Scientist: The target is a DUF86 domain-containing protein from Micrococcales.

Target sequence: MTPAEAEAILALNDEIATALELRLDEAAFRSDWRVRFAAERVIERVFQATEAIDADRRESYFGVDGARYLRGLRNRLSHNYLATDYDIIWETISVDLPAVSDRLSDDATAAKTVLADAIAESAGNEDEWRGAHLRPTRNVDN

Starting nanobody, numbered sequentially like the target: QVQLVESGGGLVQPGRSLRLSCAASGYSLSIYSVAWYRQAPGKQRELVASITSFGFTKYADSVKGRFTISRDNGKNTVYLQMNSLKPEDTAVYYCNVGAKDYWGQGTQVTVSS

Colleague: Every structure and binding outcome here is a prediction, with no measurement behind it.

Scientist: Is F56V in the binder likely to harm binding?

Colleague: Yes, likely very harmful. Phe56, in CDR2, lies against the target's Phe62, Ala99, Val100 and Arg103. Valine is also hydrophobic but probably too short to cover that helical surface. The variant has no reliably predicted placement, so the starting design remains our reference.

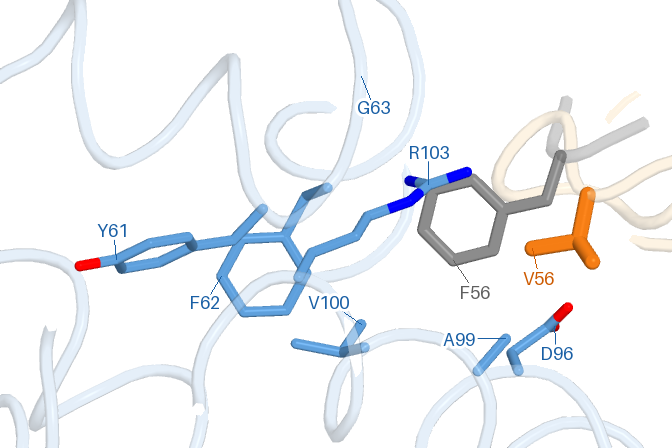
F56V near the target's Phe62, Ala99, Val100 and Arg103, with the old side chain gray, the new one orange and target residues blue. Each close-up shows one of several predicted models, with close polar atoms joined by dashes; the text counts only contacts that most of the models share.

Scientist: Sort F54S into one of three bins: stronger binder, weaker binder, or no change.

Colleague: Much weaker binder, by prediction. Phe54, also in CDR2, nestles among the target's Phe62, Gly66, Tyr69, Asp96 and Val100, and its backbone hydrogen-bonds to Gly66 and Asp96. The serine variant's position is uncertain, but losing the ring presumably leaves that largely nonpolar site unfilled.

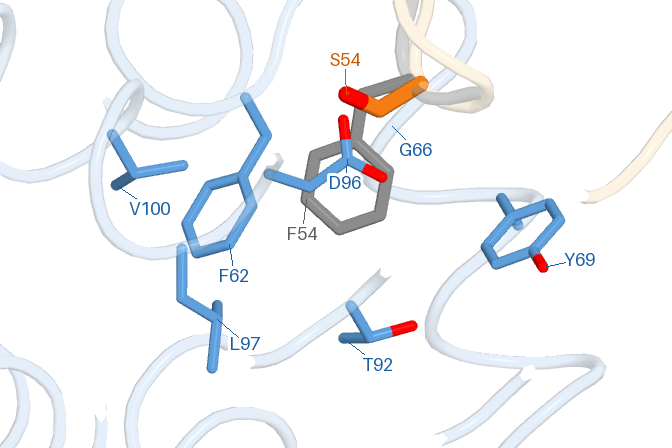
F54S laid onto the reference pose, near the target's Phe62, Gly66, Tyr69 and Val100.

Scientist: Does S33K weaken the interaction between binder and target?

Colleague: Yes, it is predicted to weaken it greatly. Ser33, in CDR1, hydrogen-bonds to the target's Glu91 through both backbone and side chain. Lysine could in principle pair with glutamate, yet no dependable complex emerges. It may be too long for such a close approach.

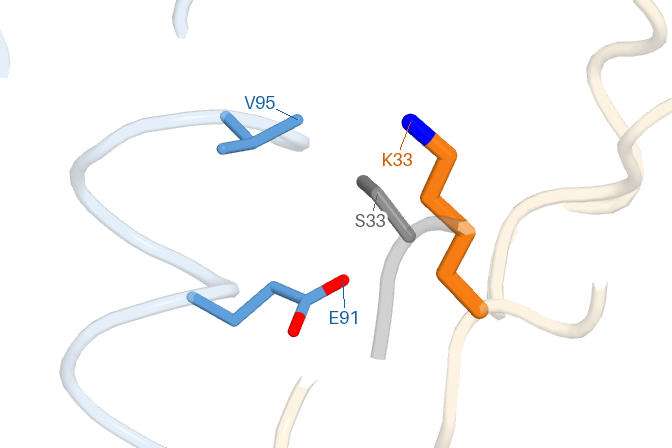
S33K beside the target's Glu91 and Val95.

Scientist: Is K100F likely to hurt binding?

Colleague: Yes, likely severely. Lys100, in CDR3, forms a salt bridge with the target's Asp87. Phenylalanine has no charge to offer that carboxylate, which may be why the variant cannot be placed with confidence.

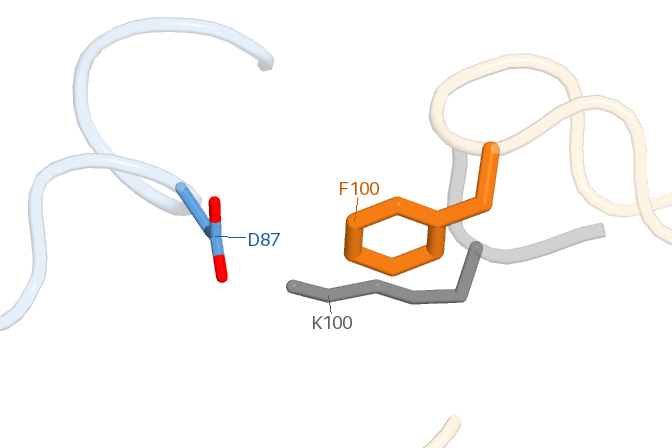
K100F beside the target's Asp87.

Scientist: Which bin does F54W fall in: stronger, weaker or unchanged?

Colleague: Far weaker in the prediction, with no trustworthy binding arrangement. Tryptophan stays aromatic, but probably overfills the space Phe54 occupies by the target's Gly66 and Tyr69. Together with the serine result, that suggests a close fit.

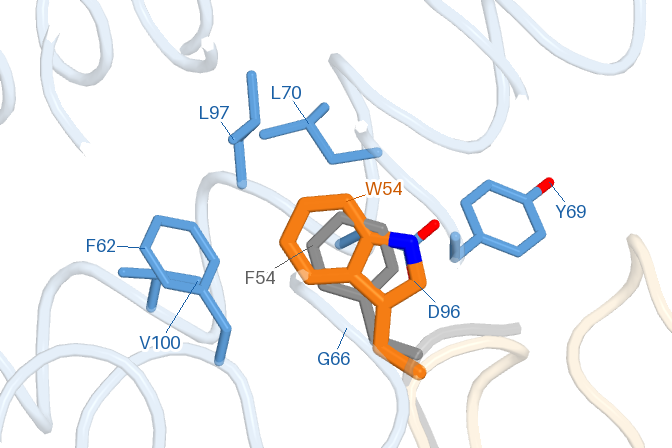
F54W among the target's Phe62, Gly66, Tyr69, Leu70 and Val100.

Scientist: Does F56Y weaken the interaction?

Colleague: Yes, the modelled interaction weakens sharply, and the docking becomes uncertain. Tyrosine adds only a hydroxyl to the ring that meets the target's Phe62 and Val100. That group might be crowded or buried without a partner, but the contacts don't settle it.

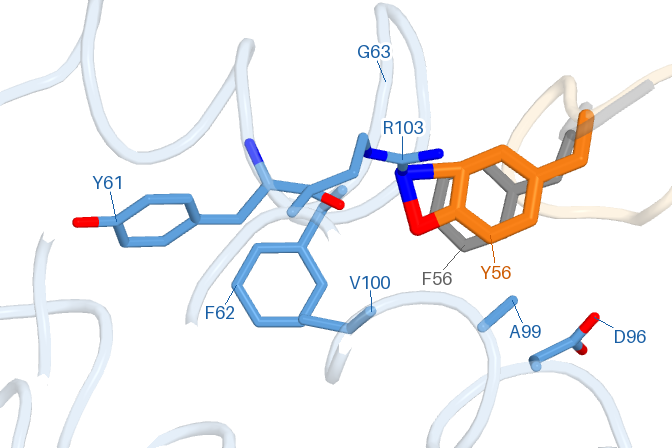
F56Y near the target's Phe62, Ala99, Val100 and Arg103.

Scientist: Is S30W likely to be harmful?

Colleague: No, likely beneficial. Ser30, in CDR1, only grazes the target's Tyr69, whereas tryptophan rests against it, plausibly burying more surface between the rings. The binder's Phe54 also gains contact with the target's Thr92. This variant becomes the reference.

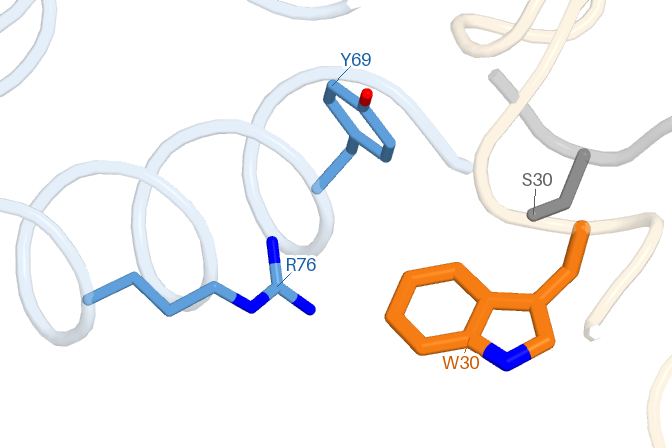
S30W near the target's Tyr69 and Arg76.

Scientist: With Trp30 in place, how would you sort F56Y?

Colleague: Again a much weaker predicted binder, with no convincing placement. Phe56 has the same target partners in this reference, and the gain in CDR1 apparently cannot offset disturbing them.

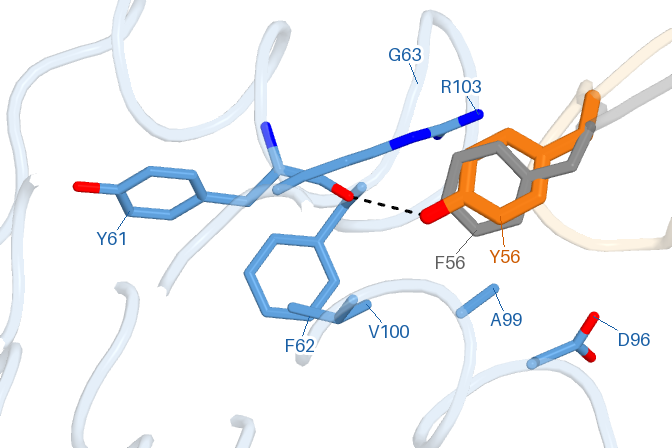
F56Y in the Trp30 background, near the target's Phe62, Val100 and Arg103.

Scientist: Does F56R loosen the interaction?

Colleague: Yes, it is expected to loosen it drastically. No reliable structure shows where arginine goes, but it replaces a flat nonpolar ring with a flexible, charged chain. That probably suits the target's Phe62 and Val100 poorly, and its Arg103 may repel the charge.

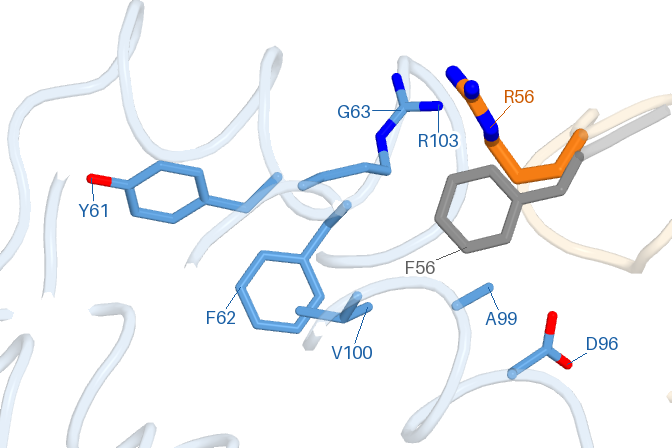
F56R laid onto the reference pose, near the target's Phe62, Asp96, Val100 and Arg103.

Scientist: Is F56S likely to harm binding?

Colleague: Yes, likely a great deal, and the complex is again poorly defined. Small, polar serine presumably leaves the patch under Phe56 uncovered. Across these substitutions, the site seems to need both phenylalanine's shape and its nonpolar character.

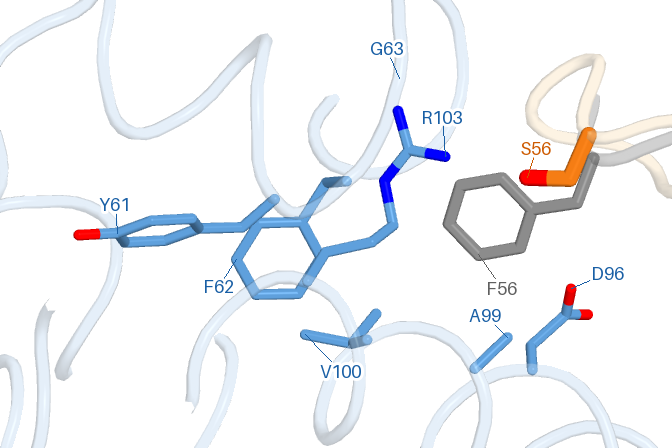
F56S laid onto the reference pose, near the target's Phe62, Ala99 and Val100.

Scientist: Sort I31D: stronger, weaker or no change?

Colleague: Much stronger binder, as predicted. In the reference, Ile31 of CDR1 touches the target's Ile88 and hydrogen-bonds to Tyr69 through its backbone. Aspartate keeps the Ile88 contact, bonds to Tyr69 through its side chain and adds a salt bridge to the target's Arg76. That pairing of charges probably explains much of the gain. The reference now carries Trp30 and Asp31.

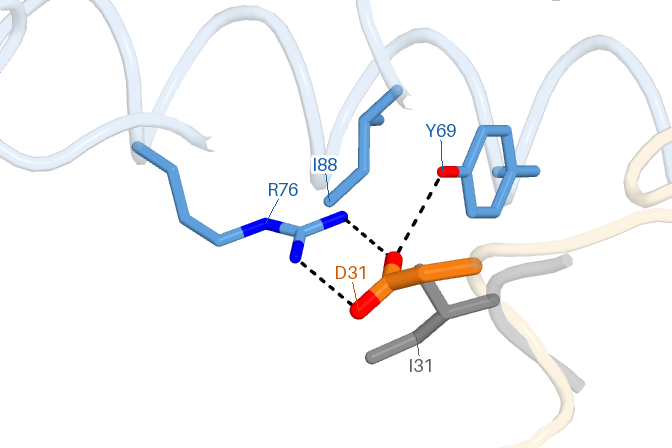
I31D among the target's Tyr69, Arg76 and Ile88.

Scientist: Does S53R weaken the interaction?

Colleague: Yes, the computed interaction is far weaker. Ser53, in CDR2, simply sits against the target's Tyr69. Arginine hydrogen-bonds to Tyr69, Thr92 and the Ile88 backbone, touches Glu91 and forms a salt bridge with Asp96.

Scientist: Why don't those extra contacts help?

Colleague: They seem to come at the neighbours' expense. The binder's Thr52 loses its hydrogen bond to Asp96, Phe54 loses contact with Leu97, and Phe56 with Val100. I infer that accommodating arginine unseats the loop.

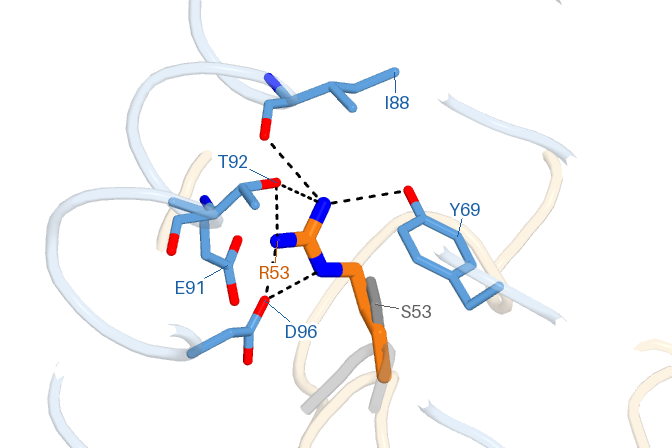
S53R among the target's Tyr69, Ile88, Glu91, Thr92 and Asp96.

Scientist: Is Y32W likely to be harmful?

Colleague: Yes, likely harmful. Tyr32, in CDR1, leans on the target's Ile88 and hydrogen-bonds to Asp85, a loop residue. Tryptophan touches Asp85, Asp87 and Ile88 but loses the hydrogen bond. Extra bulk beside acidic residues seems a poor trade for the hydroxyl.

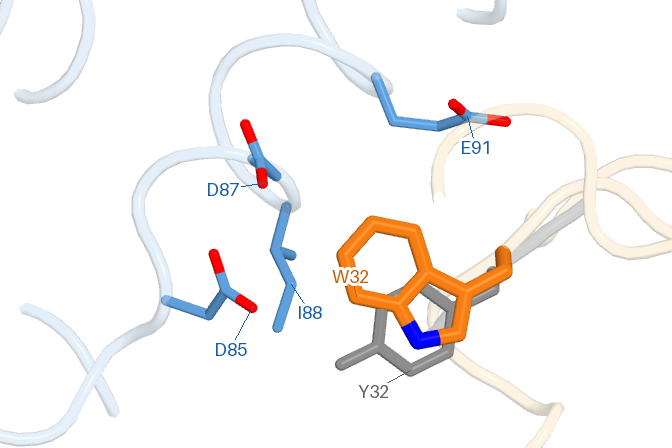
Y32W near the target's Asp85, Asp87 and Ile88.

Scientist: Which bin for D31E?

Colleague: Weaker binder, in the prediction. Glutamate retains the salt bridge to the target's Arg76 and the contact with Ile88, but its hydrogen bond to Tyr69 comes from the backbone. Aspartate's shorter side chain appears better placed to serve Arg76 and Tyr69 together.

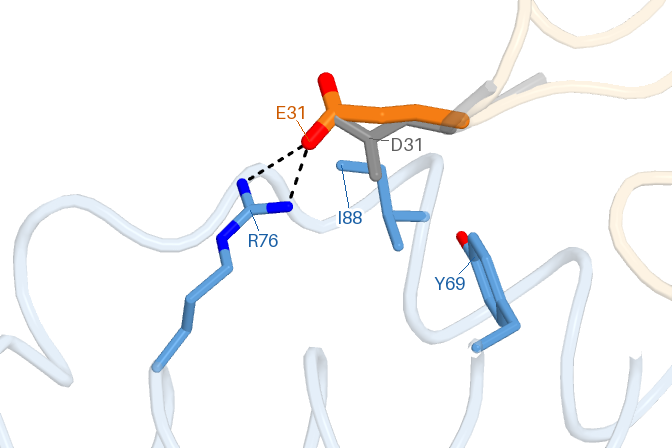
D31E among the target's Tyr69, Arg76 and Ile88.

Scientist: Does D31Y weaken the interaction?

Colleague: Yes, it is predicted to. Tyrosine lies against the target's Tyr69 and Ile88 and hydrogen-bonds to Arg76, but gives up the salt bridge and the hydrogen bond to Tyr69. As with isoleucine, nonpolar contact seems worth less here than a well-placed carboxylate.

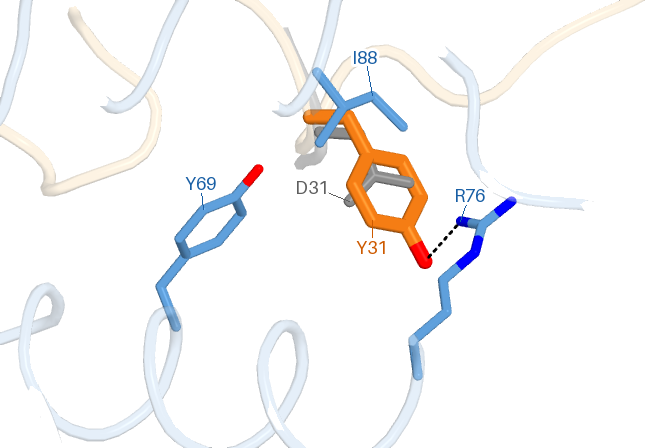
D31Y among the target's Tyr69, Arg76 and Ile88.

Scientist: Is K100E likely to harm binding?

Colleague: Yes, likely very harmful. In this reference, Lys100 forms salt bridges with the target's Asp85 and Asp87. Glutamate would face them with a like charge, and no credible complex is predicted. Since neutral phenylalanine also fares badly, the positive charge itself probably matters.

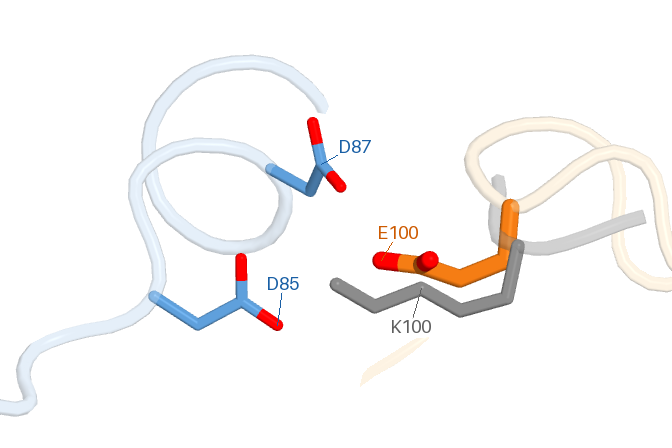
K100E beside the target's Asp85 and Asp87.

Scientist: Which design comes out best overall?

Colleague: The one carrying S30W and I31D. It is predicted to bind far better than the starting nanobody, with a confidently modelled interface.

Its sequence is: QVQLVESGGGLVQPGRSLRLSCAASGYSLWDYSVAWYRQAPGKQRELVASITSFGFTKYADSVKGRFTISRDNGKNTVYLQMNSLKPEDTAVYYCNVGAKDYWGQGTQVTVSS

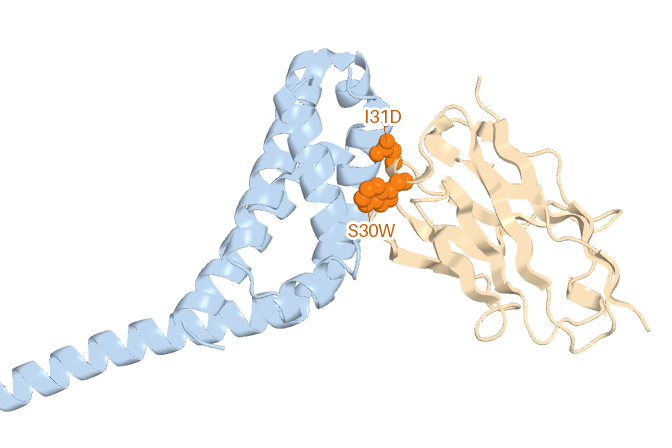
The final complex, with the target pale blue, the binder pale orange and the S30W and I31D side chains as orange spheres.

Scientist: What does this target want from a binder?

Colleague: In CDR2, the predictions favor phenylalanine at binder positions 54 and 56, covering the helical surface around the target's Phe62 and Val100. Beside them, they favor a small Ser53, which leaves Thr52 bonded to the target's Asp96.

In CDR1, they favor a large aromatic at 30 against the target's Tyr69, a short acid at 31 for Arg76 and Tyr69, tyrosine at 32 for Asp85, and serine at 33 for Glu91. In CDR3, they favor a positive charge at 100 facing the target's Asp85 and Asp87.

They disfavor resizing either phenylalanine or adding polarity to it, putting long basic side chains at 33 or 53, enlarging Asp31 or Tyr32, and removing or reversing the charge at 100. New contacts appear to help most when the existing ones stay intact.